The target was the PTS system glucose-specific EIIA component from Bacillus anthracis.

Target sequence: MFKKLFGLGSKTNEETIVAPLTGAVKNIEEVPDPVFAGRMMGDGVAIDPTEGVVVSPVDGEIVQLFHTKHAIGIKAKNGTEILIHVGLETVKMEGEGFEAHVSEGQAVKAGDKLISFDLELIREKAKSTITPIVITNTDAAESIKTTVGVTATKGSTEVMKVTMK

Starting minibinder sequence: MKLLEKFLKLFKKEAKTRFHPREQILIAYDYGLITAEEIQSPKFKKLVKALLASGRDNFTVEEFLKLVEKLR

The predicted pose of the binder on its target:
């Protein structure tokens, strides 16, 4: 991929994705849900969080906030579409323990707080705290590079790099 | 049924913000309208591949479920 838009010499087709949660970064295949682990939702990583805060992984726009606030979609400047699904089967909590700090259509910067959640309540009422972070428009990507097996700090640790076609 | 009725209340809101067929799949899966077995089936994988290749990104969950029903 060698496209340079508008002759600026920047990597406008490349997006660096920082961890949206603090915790252990796992391969998506380690998610205890065959739909996520089988990459039916896209390619990515998962984080086993130690804190109840989701921050934006990119500069971009909030394109979807689930009614129950357990999942959020963000579109990056290069067109990368990112879905963050807090925990597994957390939709069954019907929004209990989740608080949104942004609205759909809102512009965000990497590190901006998006969702606060009660981590212990998820452990009590849901299947898992493991949180998939997936690129849903993989068909538009030339490459997706992931970094797993590290402990990430939200808003700081690079976990993915996506180059768009 | 009550699950479908509850979903239809949520459907109107969610459909306005979706860009990609995979978001449709997640909503349907989260709310139990399709099963993990269905999603992993060869027929479903073929459907998803066709949807991704089409470039269509304004799919409603209702339209998606109609396509899934044809696979059943």
């Amino acid at each position: 991929m060698f496209k340079k838009l508008f002759g600026l010499g920047s990597k406008t087709n490349e997006e660096t994705i920082v961890a949206p949660l603090t915790g252990a970064v796992k391969n998506i295949e380690e998610v205890p849900d065959p739909v996520f682990a089988g990459r039916m939702m896209g390619d990515g990583v998962a984080i086993d969080p130690t804190e109840g805060v989701v921050v934006s992984p990119v500069d971009g726009e909030i394109v979807q906030l689930f009614h129950t606030k357990h999942a959020i979609g963000i579109k990056a400047k290069n067109g990368t579409e990112i879905l963050i699904h807090v925990g597994l089967e957390t939709v069954k909590m019907e929004g209990e323990g989740f608080e949104a700090h942004v609205s759909e259509g809102q512009a965000v910067k990497a590190g901006d707080k998006l969702i606060s959640f009660d981590l212990e309540l998820i452990r009590e009422k849901a299947k898992s705290t493991i949180t998939p972070i997936v690129i849903t428009n993989t068909d538009a990507a030339e490459s997706i590079k992931t970094t797993v097996g590290v402990t990430a700090t939200k808003g700081s640790t690079e976990v993915m790099k996506v180059t768009m076609k | 049924m009550k699950l479908l009725e509850k979903f239809l209340k949520l459907f109107k809101k969610e459909a306005k913000t979706r860009f990609h067929p995979r978001e449709q799949i997640l909503i349907a899966y989260d709310y139990g309208l399709i099963t993990a077995e269905e999603i992993q089936s060869p027929k479903f994988k073929k459907l998803v591949k066709a949807l991704l290749a089409s470039g269509r990104d304004n799919f409603t969950v209702e339209e998606f479920l109609k396509l899934v029903e044809k696979l059943r």

All structures and outcomes here were computed, so they reflect predicted interface quality and rest on no experiment.

The first mutant, R22→N, L26→M and Q40→L, came out far ahead in the prediction and became the parent sequence. On binder helix 3, R22 had reached target M40, M41, G42, T136 and T138. The shorter N22 kept only the packing against M41 and T136 and the hydrogen bond to the T136 backbone. M26 lay where leucine had, against target F36, M41, F66, L83 and H85, while L40 on helix 4 offered target P34 a nonpolar partner. A better fit may explain the gain, but no mutation was tested alone.

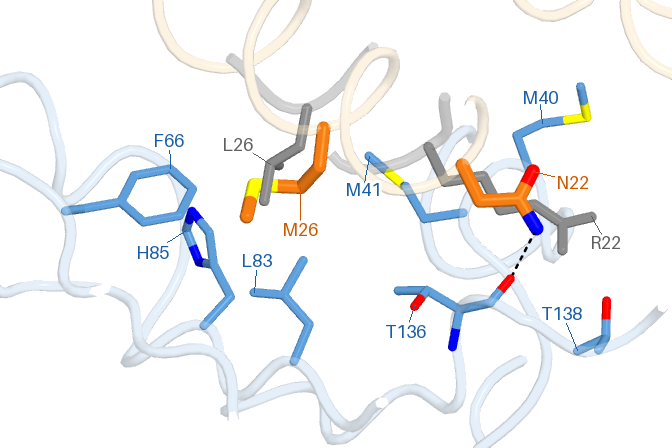
Binder L26→M and R22→N near target M41, F66, L83, H85 and T136, with old side chains gray, new ones orange and target residues blue. The close-ups each come from a single predicted structure, whose polar contacts are dashed; only those that persist from model to model count as bonds in the text.

K13→R with Y29→R fell far behind the parent sequence. Y29 had hydrogen-bonded to target D33 and rested against D33, V35 and M41. Arginine formed a salt bridge with D33 and still touched V35 but left M41, suggesting that a charge pair could not replace the ring. On binder helix 2, R13 lost lysine's links to the target's L65 backbone and E104.

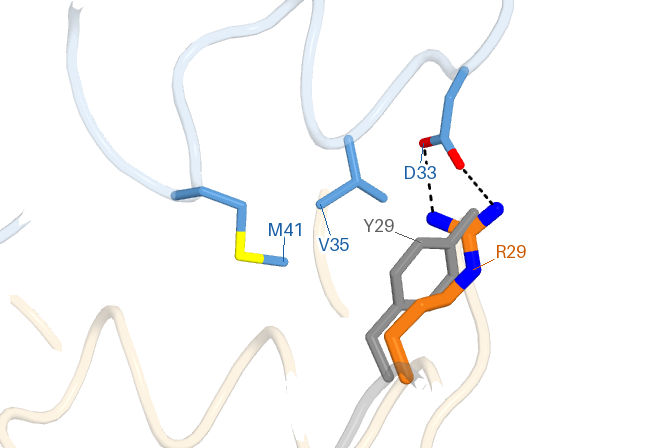
Binder Y29→R beside target D33, V35 and M41.

Reverting with N22→R and M26→L left the design behind in the prediction. R22 regained its hydrogen bonds to target T138 and the M40 backbone, while L26 lacked methionine's contact with target F66. The wider reach of arginine therefore brought no net benefit, and at least one of the reverted positions mattered.

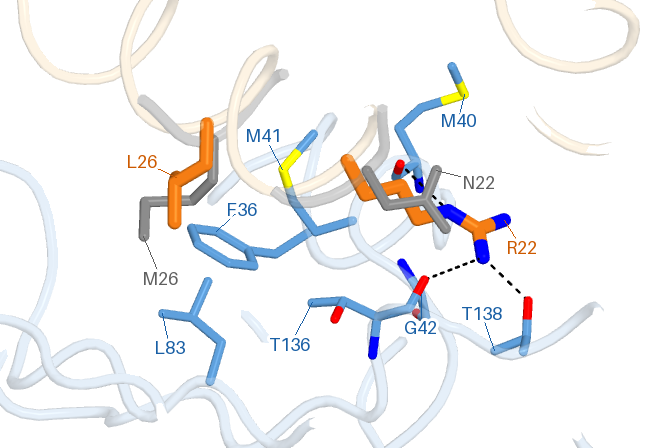
Binder N22→R and M26→L among target F36, M40, M41, L83, T136 and T138.

The mutant N22→R, E23→D also came out behind. R22 again reached target G42 and T138. D23 gained a hydrogen bond to target T136 but, like glutamate, held a negative charge near target E81, and binder I27 came away from target F66. Since M26 was retained this time, suspicion fell on the arginine.

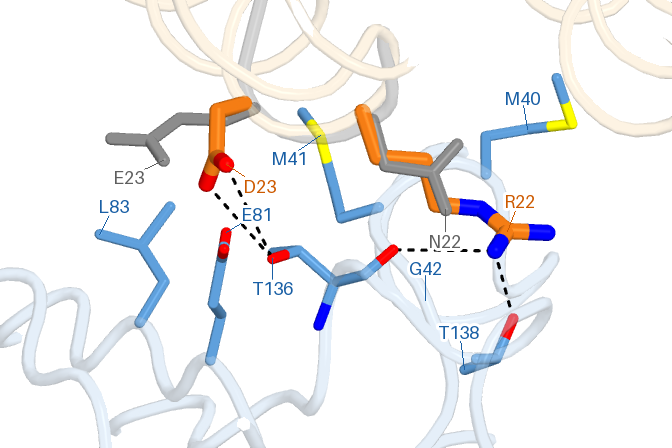
Binder N22→R and E23→D with target M41, G42, E81, T136 and T138.

With K13→S and M26→R, the prediction was about level, and the parent sequence stayed. S13 gave up the bonds to target L65 and E104. R26 kept target M41 and L83, lost F36, F66 and H85, and hydrogen-bonded to Q64. Binder F11, E14 and F19 settled against target F66, which may have offset the losses.

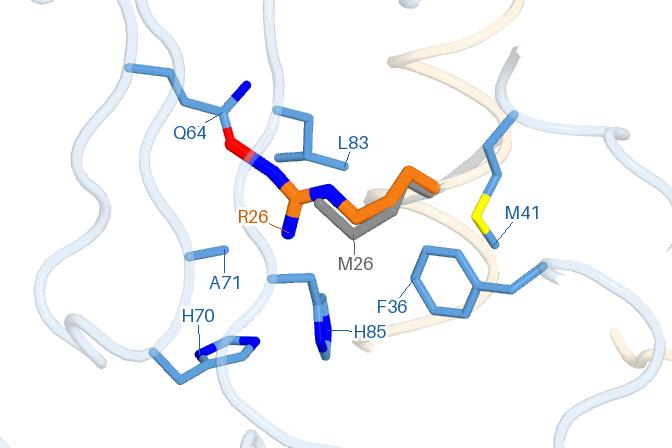
Binder M26→R amid target F36, M41, Q64, L83 and H85.

T17→K and Y29→H came out slightly ahead, and both were carried forward. T17, in a binder loop, had made no lasting contact, whereas K17 hydrogen-bonded to the backbone of target V63 and formed a salt bridge with E104. H29 preserved tyrosine's hydrogen bond to target D33 and its packing against D33, V35 and M41. The long, positive lysine and the smaller polar ring could each have contributed.

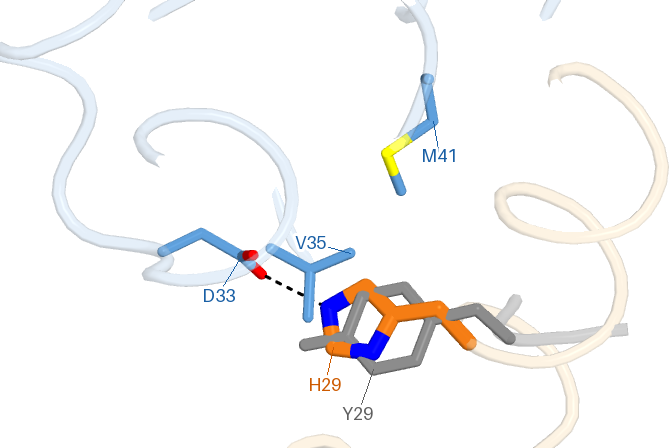
Binder Y29→H next to target D33, V35 and M41.

A mutant combining E14→Y, L52→I and D57→T roughly tied with the parent sequence and was not kept. Y14 stayed against target F66 but exchanged glutamate's hydrogen bonds to H67 for one to Q64. I52 sat more firmly against target D139, and T57 removed a negative charge near it. These apparent gains may have been cancelled by the loss at H67 and of the salt bridge from binder K13 to target E104.

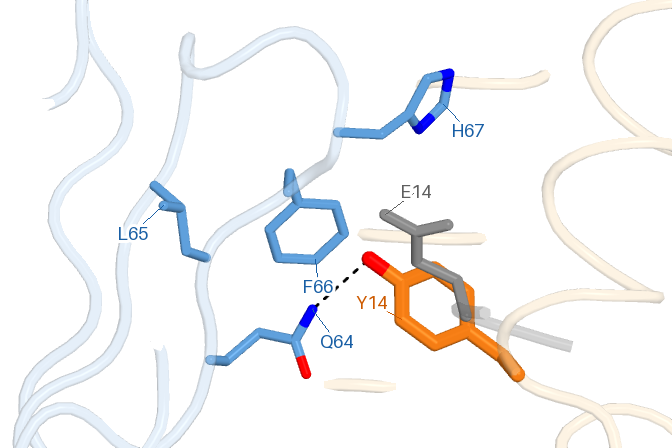
Binder E14→Y alongside target Q64, L65, F66 and H67.

The prediction put E14→R, N22→Y and F44→Y far behind. R14 touched target Q64 in place of F66 and H67. Y22 spread over target M40, M41, G42, T136 and T138 but made no hydrogen bond to the T136 backbone. On binder helix 5, Y44 lost phenylalanine's contact with target M40. Each mutation removed an interaction, so the cost could have been shared.

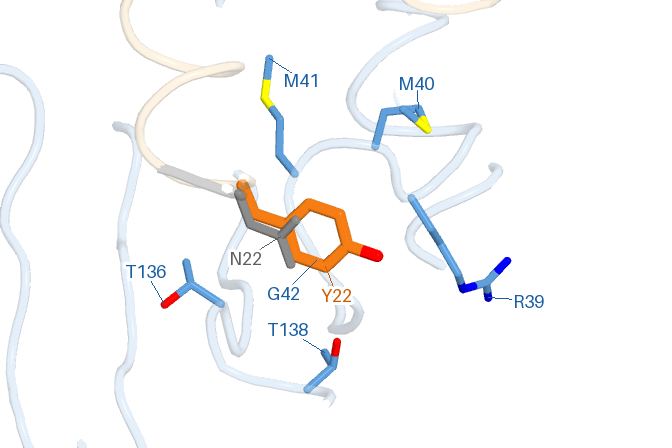
Binder N22→Y with target M40, M41, G42, T136 and T138.

L4→K, N22→R and L40→A likewise finished far behind. Binder position 4, on helix 1, had no stable target contact before or after. R22 kept the bond to the target's T136 backbone and added one to T138, while A40 was apparently too short to reach target P34. Every return of R22 had now accompanied a setback, though always alongside other mutations.

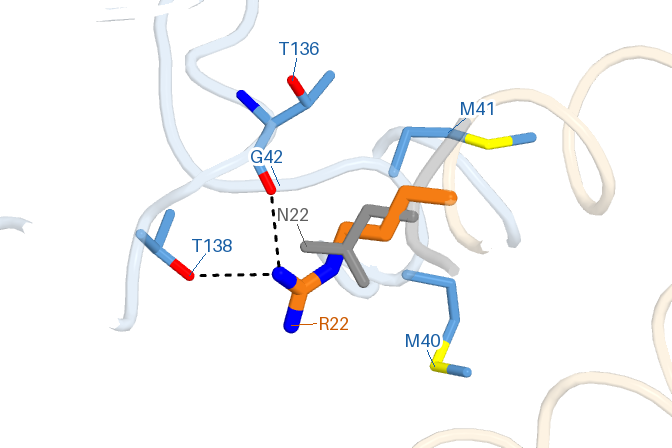
Binder N22→R near target M41, T136 and T138.

The mutant K17→Q, F19→H, D30→V came out far behind, and the binder shifted on the target. Q17 lost the links to target V63 and E104, and H19 no longer lay against Q64. On helix 3, the D30 carboxylate had hydrogen-bonded to target H70 and H85. Valine packed against both histidines and F66 but bonded to H70 only through its backbone. Losing polar anchors in both the loop and the helix plausibly let the binder move.

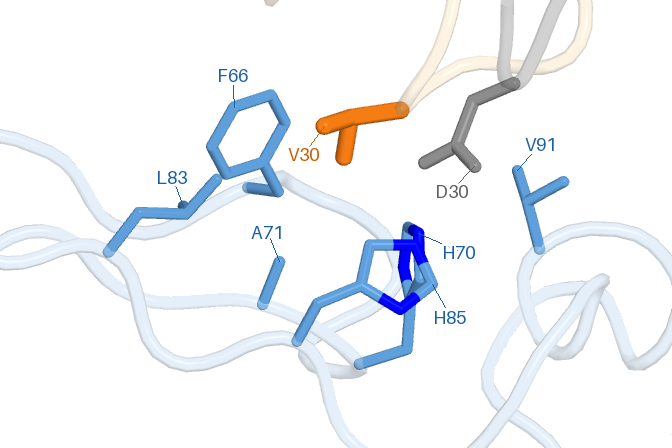
Binder D30→V among target F66, H70, H85 and V91.

E14→Y together with H29→Y trailed the parent sequence. Y14 hydrogen-bonded to target Q64 and let go of F66 and H67. Y29 held target D33 and V35 but, this time, not M41. Because Y14 had earlier appeared in a level mutant, the result hinted that histidine suited position 29 better, although the earlier partners could have masked a cost of Y14.

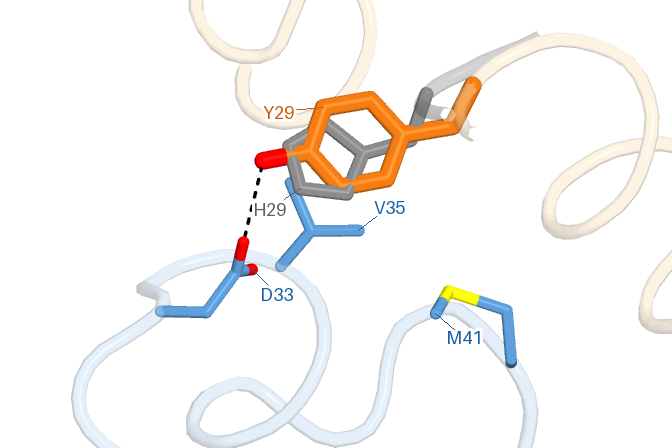
Binder H29→Y beside target D33, V35 and M41.

K13→H and N22→V came out behind in the prediction. H13 made neither of lysine's bonds to target L65 and E104. V22 still lay against target M41 and T136, but its nonpolar side chain could not bond to the T136 backbone. As losing the K13 contacts had been tolerated with serine, the missing bond at position 22 seemed the likelier cause.

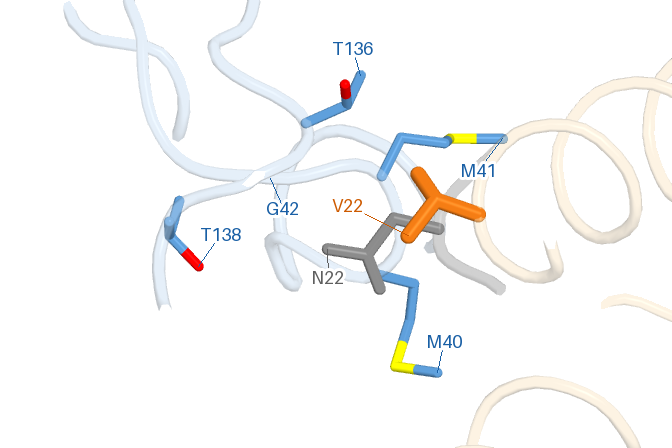
Binder N22→V with target M41, G42 and T136.

Little changed in the prediction with M26→I and D57→H, and neither was adopted. The branched I26 retained target M41 and L83 but not F66 or H85. In a binder loop, H57 replaced a like-charge approach to target D139 with a hydrogen bond, perhaps balancing the reduced packing.

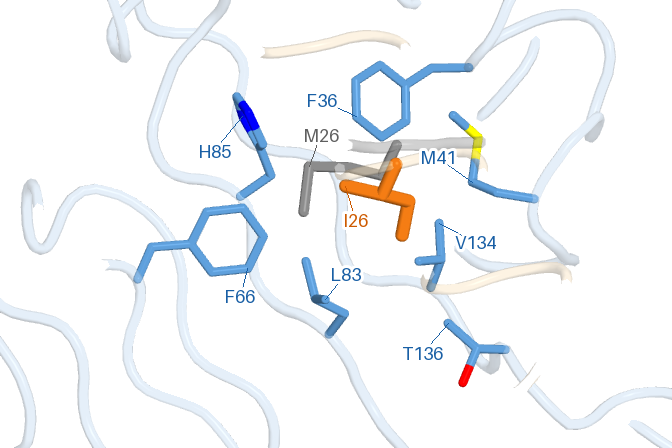
Binder M26→I amid target M41, F66, L83 and H85.

H20→S with N22→Q also ran about even, leaving the parent sequence in place. S20 lost histidine's packing against target N137 and its hydrogen bond to D139, at no evident net cost. Q22 reproduced asparagine's contacts with target M41 and T136, including the backbone hydrogen bond, which supported the idea that a neutral amide suited this site.

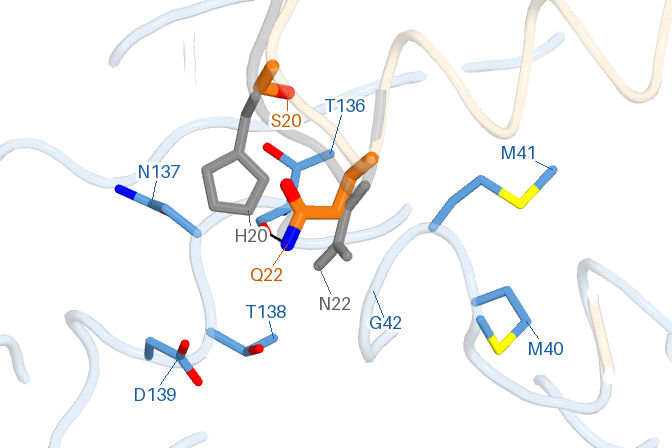
Binder N22→Q and H20→S near target M41, T136, N137 and D139.

The mutant E23→V, N58→E edged slightly ahead and became the parent sequence. V23 kept the packing against target T136 while removing the negative charge beside target E81, which the earlier aspartate had not done. Binder loop position 58 had no persistent target contact in either form. Relief of repulsion was thus the likely explanation, though V23 was not tested alone.

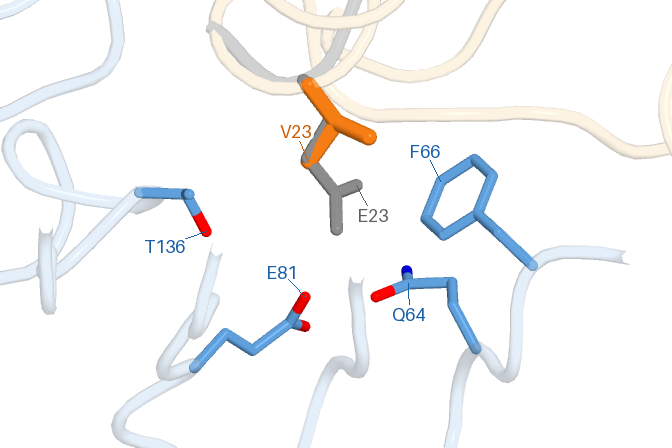
Binder E23→V with target Q64, F66, E81 and T136.

L8→E and K13→R came out about level and were set aside. Binder position 8 did not engage the target with either side chain. K13 had no stable contact in this parent sequence, whereas R13 hydrogen-bonded to the target's L65 backbone and leaned on H67. The added contacts brought no clear advantage.

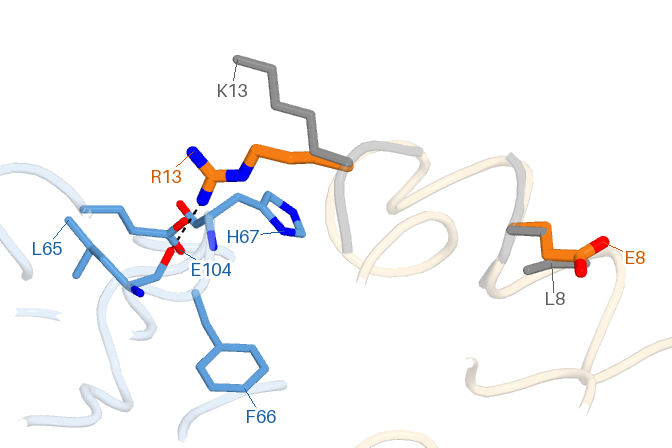
Binder K13→R and L8→E, shown with target L65, F66, H67 and E104.

Pairing K13→R with K46→R gave another near tie, so the parent sequence stood. R13 again met target L65 and H67 and now formed a salt bridge with E104, while position 46 on binder helix 5 stayed out of contact. This tolerance of R13 suggested that Y29→R had been the main liability in the earlier pairing, albeit in a different background.

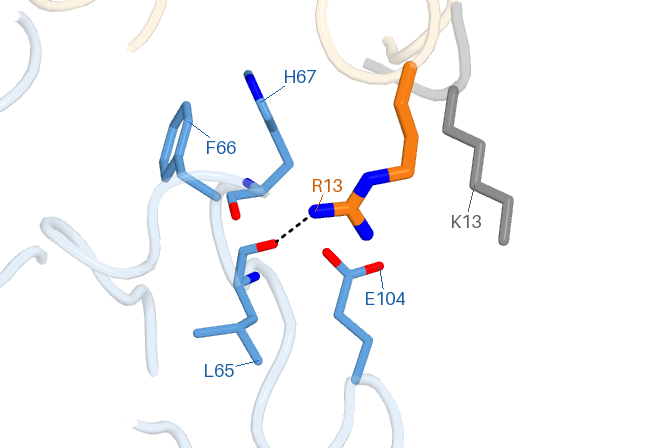
Binder K13→R alongside target L65, H67 and E104.

F7→Q and L52→I fell behind in the prediction. Neither residue at binder position 7 held a target contact, and I52 touched target D139 as leucine had, so the direct contacts did not explain the result. Elsewhere, binder F11 and I25 lost their packing against target H67 and M41, respectively, and binder K17 lost its salt bridge. F7 may have helped support the binder's own fold.

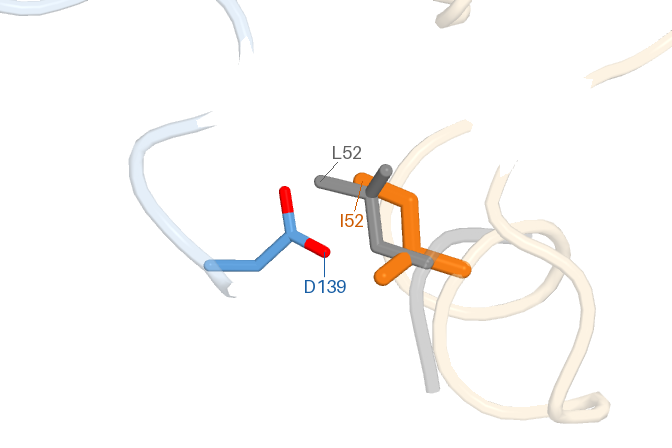
Binder L52→I next to target D139.

The best design overall carried T17→K, R22→N, E23→V, L26→M, Y29→H, Q40→L and N58→E. It came out far ahead of the starting design in the prediction, and its interface was modelled with confidence.

Final sequence: MKLLEKFLKLFKKEAKKRFHPNVQIMIAHDYGLITAEEILSPKFKKLVKALLASGRDEFTVEEFLKLVEKLR

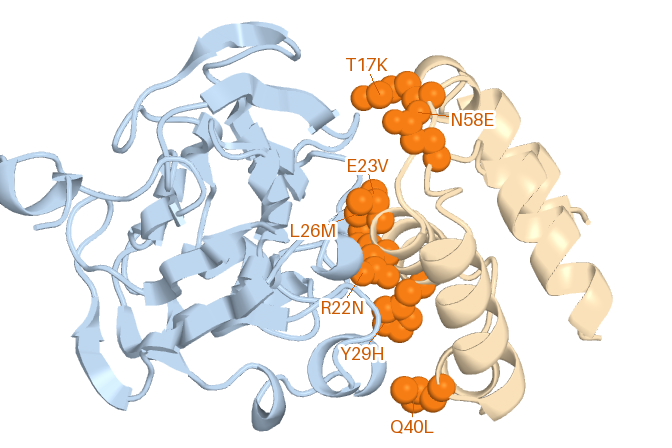
The whole final complex, with the target pale blue, the binder pale orange and side chains that differ from the start as orange spheres.

The predictions favored an interface carried by binder helix 3. At position 22 they preferred a neutral amide, N or Q, bonded to the target's T136 backbone, and at 23 an uncharged valine near target E81. Methionine at 26 covered target M41, F66, L83 and H85, although isoleucine and arginine were tolerated alongside other mutations. Position 29 did best with a hydrogen-bonding ring against target D33, V35 and M41, and position 30 with an aspartate engaging target H70 and H85. Around that helix, the favored design placed E14 at the target's H67 backbone, K17 at target V63 and E104, and nonpolar L40 and F44 on the target's P34 and M40 patch.

The changes to avoid, all inferred from combined mutations, were R, Y or V at binder position 22, arginine at 29, an acid at 23, alanine at 40 and glutamine in place of F7. The predictions also disfavored removing the K17, F19 and D30 interactions together. Extra contacts alone, such as those of arginine at 13 or 22, did not bring better predicted binding.